The target was a Nonomuraea protein of peptidase inhibitor family I36.

Target sequence: MKRSMVRRAGVVALALTSLMAVGATAQADAQRLSSCLGSFCLYEHDDFAGAEQEFLFTSNGCANVGSTLNNKASSMRNPSAGRMQLYTSANCAGSYGYAAAPRSVDGDLTNNGFDNQATSVRRVTP

Starting minibinder sequence: QRVVVDPRLTRRRQVRALQRRVRRAARRYGRANLRLTFRGAADGPYEFELRAGGRSYSYRLTERAFREMRRFARALAAQ

All structures and effects on binding described here were computed, and none was tested in the laboratory.

## Step 1: R70F

R70F was predicted to be harmful. In the binder's second helix, R70 had formed salt bridges with target E52 and E54. Phenylalanine cannot pair with these acids, which may explain the loss, although the variant's pose was too uncertain to assign contacts.

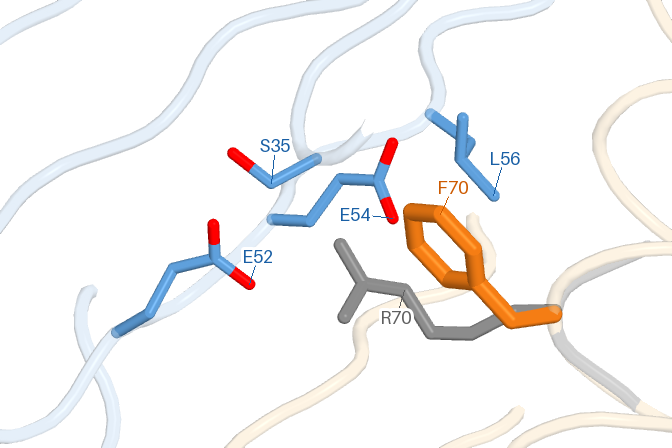
R70F overlaid on the earlier design's pose near target E52 and E54, with the old side chain gray, the new one orange and target residues blue. Throughout, dashed lines are the polar contacts of just the one model drawn; a bond that most other predictions lack is treated as absent in the text.

## Step 2: G40R

G40R gave a large predicted gain and became the incumbent. G40, in the binder's first strand, had met target E52 only through backbone hydrogen bonding. Arginine kept that pairing and added packing and a salt bridge with E52, which apparently outweighed the loss of contacts from binder A32 to target T58 and binder A41 to target A51.

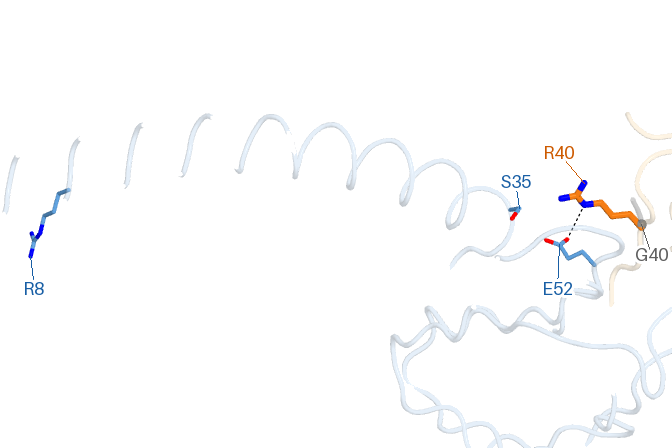
G40R beside target E52.

## Step 3: T37L

T37L scored far below the incumbent. Threonine and leucine both packed against target F55 from the first strand, but neighboring binder F38 lost its contact with target L56. The larger side chain may have shifted the strand, though the contacts did not fully account for so large a loss.

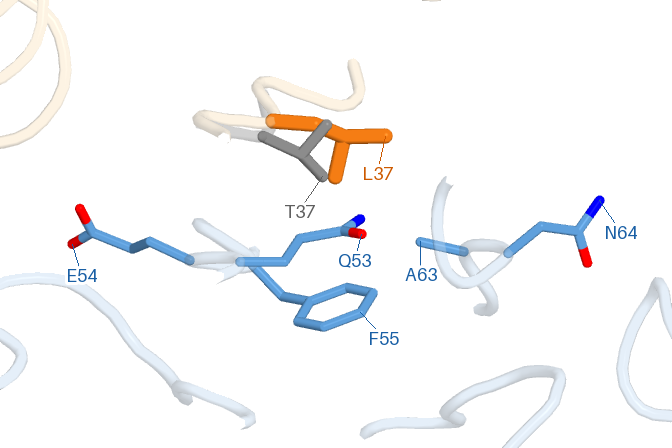
T37L with target F55, A63 and N64.

## Step 4: R35H

R35H was predicted to be strongly deleterious. From the first strand, R35 had lain against target F57 and G61 and hydrogen-bonded to S59 and the backbone of N60 and C62. Histidine kept only the bond to C62, probably because it was too short to span this loop.

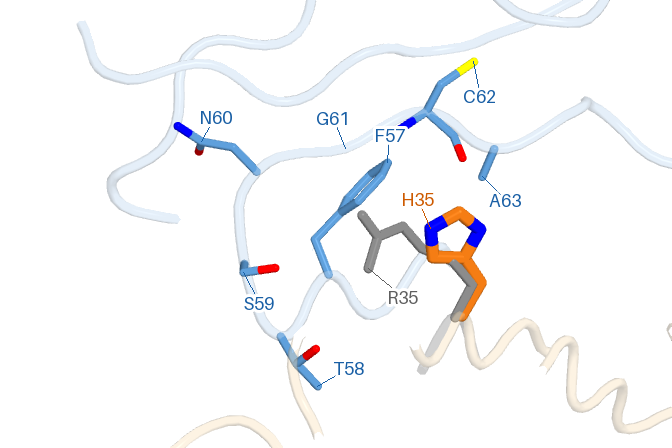
R35H among target F57, S59, N60, G61 and C62.

## Step 5: R35Y

A large predicted loss followed R35Y. Tyrosine preserved the packing on target F57 and G61 but none of arginine's hydrogen bonds, and binder R31 lost its packing on target T58. Covering the surface without bonding to the loop appeared insufficient.

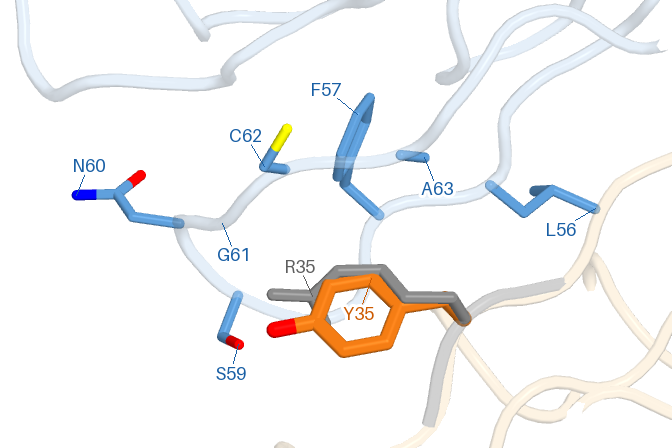
R35Y near target F57, S59, G61 and C62.

## Step 6: R35T

R35T also scored far below the incumbent. The short threonine only grazed target L56, C62 and A63, and binder R31 again came away from target T58. Together, the substitutions at position 35 suggested that the site needed both arginine's reach and its hydrogen-bond donors.

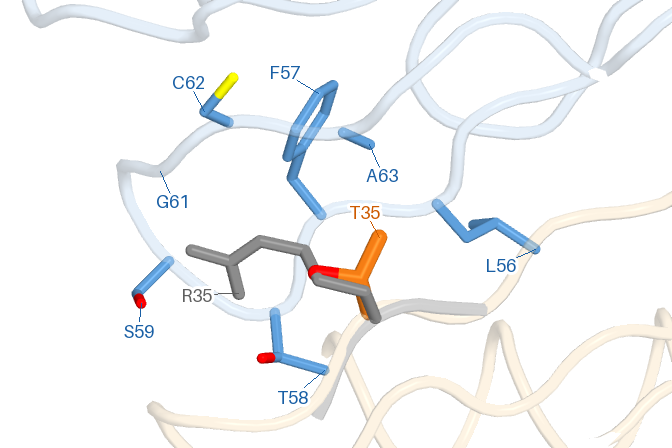
R35T with target L56, C62 and A63.

## Step 7: R39F

R39F was predicted to be beneficial and was carried forward. Arginine at this first-strand position had rested on target Q53 without a salt bridge. Phenylalanine instead packed against target A51, T68 and L69, a largely nonpolar patch that plausibly suited an aromatic ring better. Binder R70 also gained packing on target E54, and binder R74 moved its packing from target L37 to S35.

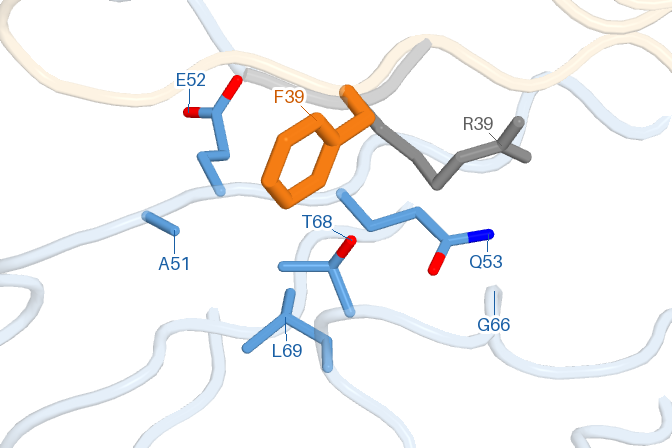
R39F with target A51, Q53, T68 and L69.

## Step 8: F38S

F38S produced a predicted loss. Serine maintained the strand's backbone pairing with target E54 but gave up phenylalanine's packing on target L56. Binder L36 and A73 gained contact with L56, evidently without replacing the ring, while binder R70 and R74 stopped packing on target S35.

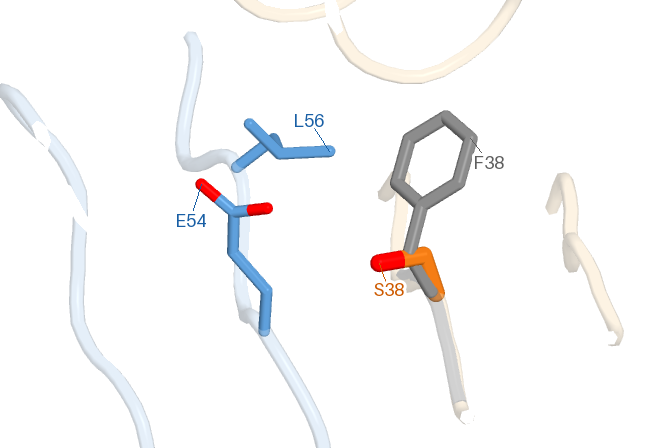
F38S beside target E54 and L56.

## Step 9: R74A

R74A was predicted to be neutral, and the incumbent was retained. In the second helix, R74 had formed a salt bridge with target E54, hydrogen-bonded to the S35 backbone and packed on S35 and L56. Alanine merely brushed L56. The arginine's contacts therefore seemed dispensable, perhaps because exposed polar interactions compete with water.

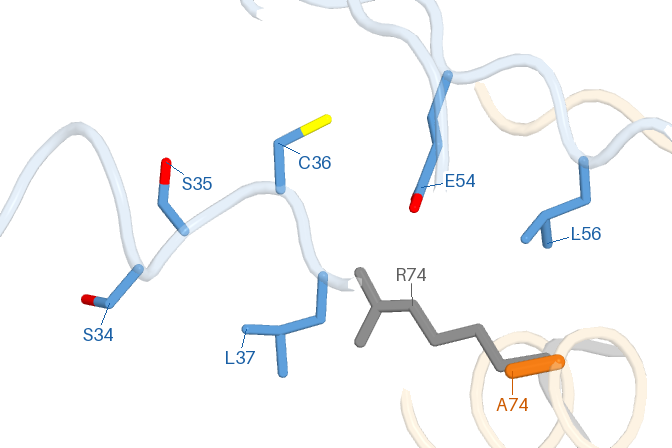
R74A near target S35, E54 and L56.

## Step 10: A73L

A73L was predicted to be very harmful. The helix residue A73 had scarcely reached target L56, whereas leucine packed against it. Despite this and other added packing, binder L34 lost its backbone bond to target T58, and binder R35 lost contact with target F57 and S59. The extra bulk may have levered that end of the strand away.

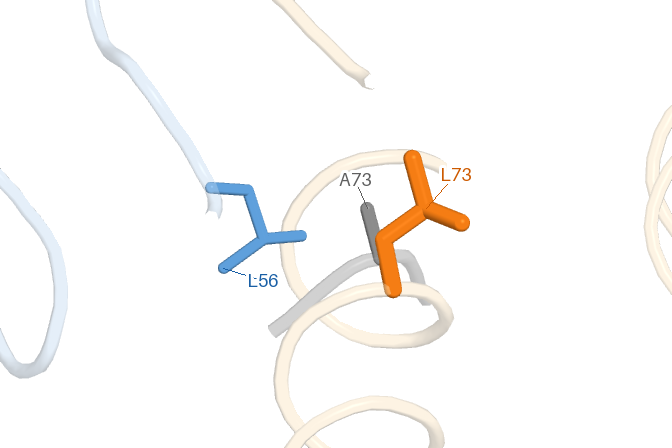
A73L facing target L56.

## Step 11: L36I

L36I scored about level with the incumbent and was not adopted. Isoleucine preserved the strand's backbone pairing with target L56 and added side-chain packing on it, while binder R70 lost packing on target S35. Either aliphatic residue appeared adequate here.

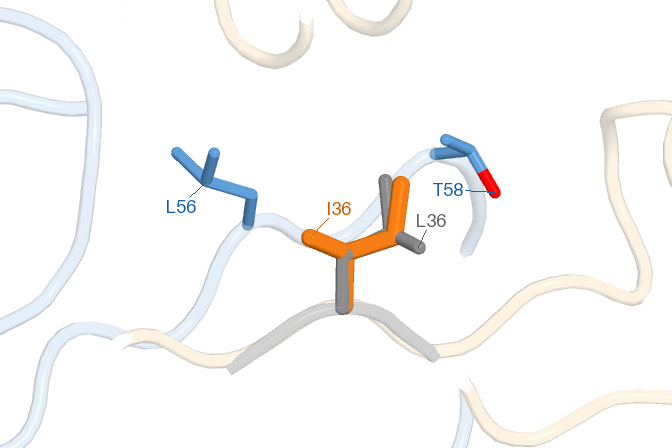
L36I with target L56 and T58.

## Step 12: T37L

T37L, now made in a design carrying F39, scored above the incumbent and replaced it. Leucine again packed on target F55, as threonine had. This time binder F38 kept its packing and gained a backbone hydrogen bond to target Q53, and R51 in the binder's second strand bonded to the backbone of target N64, although binder R70 and R74 lost some packing.

Only R39F distinguished this background from that of step 3. Positions 37 and 39 lay on the same face of the strand, so the ring may have helped seat the leucine.

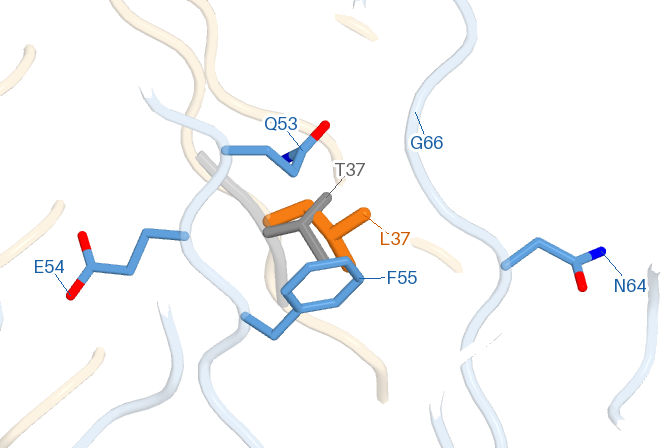
T37L with target Q53, F55 and N64.

## Step 13: A73F

A73F brought a large predicted loss. Alanine had made only glancing contact with target L56, and the phenylalanine variant could not be placed reliably. Taken with A73L, this suggested little room for bulk between the helix and the target.

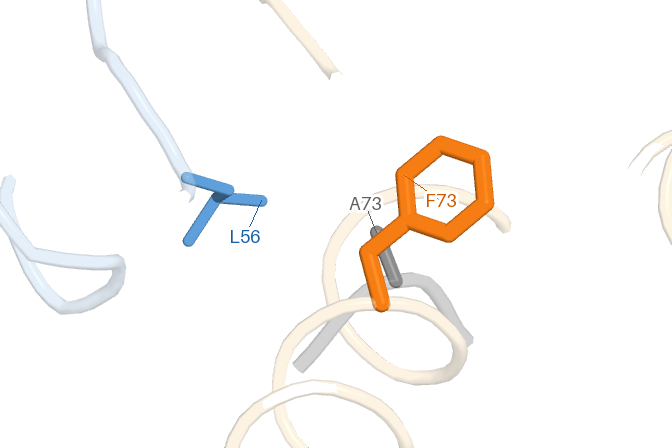
A73F near target L56.

## Step 14: F39H

F39H was predicted to be severely deleterious. Phenylalanine had packed against target A51, T68 and L69, but no dependable pose emerged with histidine. Its smaller, more polar ring was presumably a poor match for this patch.

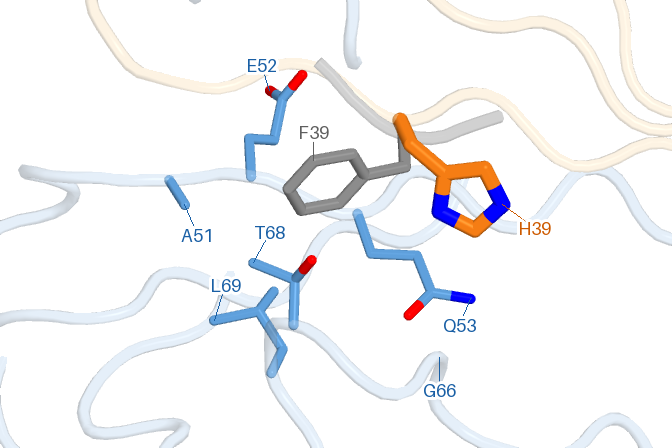
F39H near target A51, T68 and L69.

## Step 15: R40S

R40S scored below the incumbent. Serine retained the backbone pairing with target E52 but lost the packing and salt bridge, consistent with arginine's side chain driving the gain in step 2. Hydrogen bonds from binder R35 to target S59 and binder R70 to target S35 also disappeared.

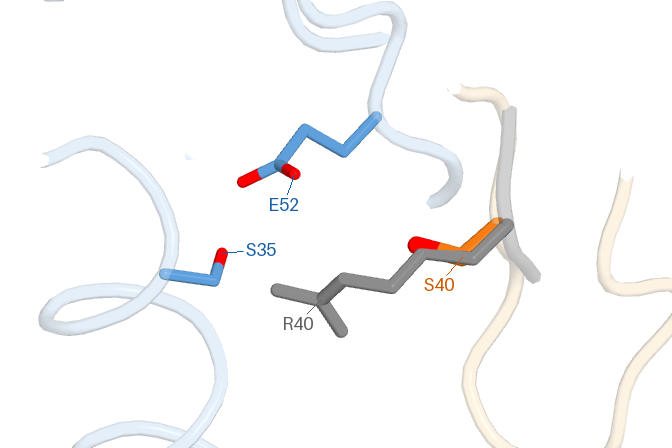
R40S beside target E52 and S35.

## Step 16: F38Y

F38Y was predicted to be highly harmful. F38 had packed on target L56 while its backbone bonded to Q53 and E54. The tyrosine variant gave no trustworthy pose, leaving the cause uncertain, but the added hydroxyl may have been crowded or buried without a partner.

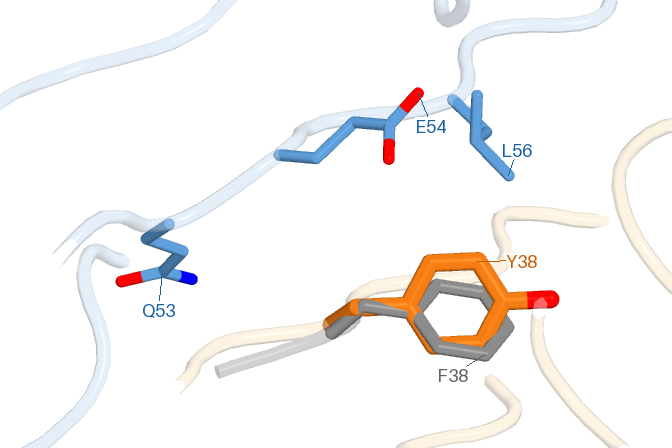
F38Y with target Q53, E54 and L56.

## Step 17: R40Q

R40Q scored far below the incumbent. Glutamine kept the backbone pairing with target E52 but replaced arginine's packing and salt bridge with a neutral hydrogen bond. This again pointed to a preference for positive charge, although the contacts did not explain why the loss exceeded that with serine.

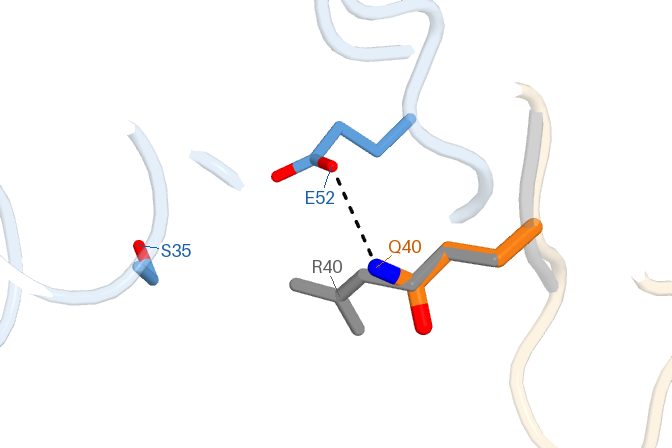
R40Q beside target E52 and S35.

## What the predictions favored

The best design came from step 12 and combined G40R, R39F and T37L. It scored far above the starting design, with a confidently modelled interface.

Final sequence: QRVVVDPRLTRRRQVRALQRRVRRAARRYGRANLRLLFFRAADGPYEFELRAGGRSYSYRLTERAFREMRRFARALAAQ

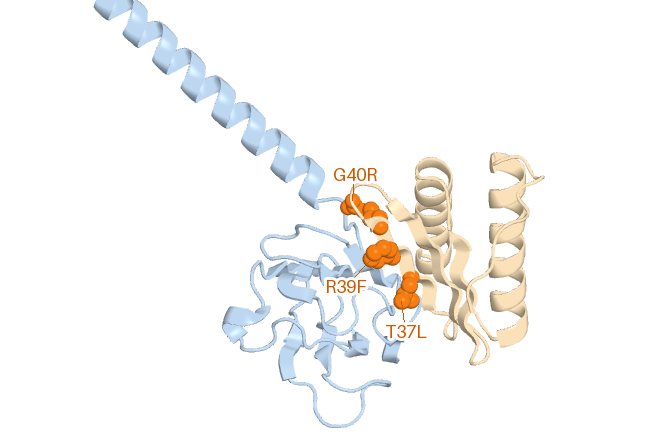
The final complex, with the target pale blue, the binder pale orange and side chains that differ from the start shown as orange spheres.

The predictions favored a binder strand whose positions 36, 38 and 40 paired through the backbone with target L56, E54 and E52, preceded by a loop bonded to target T58 and S59. Arginine was preferred at binder position 35, to span target F57 through C62, and at 40, to pair with target E52. Between them, the preferred side chains were hydrophobic: leucine or isoleucine at 36, phenylalanine at 38 against target L56, and phenylalanine at 39 against target A51, T68 and L69. Leucine at 37, against target F55, was predicted to help only once F39 was present.

In the binder's helix, the predictions favored keeping R70 beside target E54 and a small residue at 73, whereas R74 was replaceable by alanine. They argued against neutral replacements for R35, R40 or R70, serine or tyrosine at 38, histidine at 39, and bulk at 73, even where it added packing.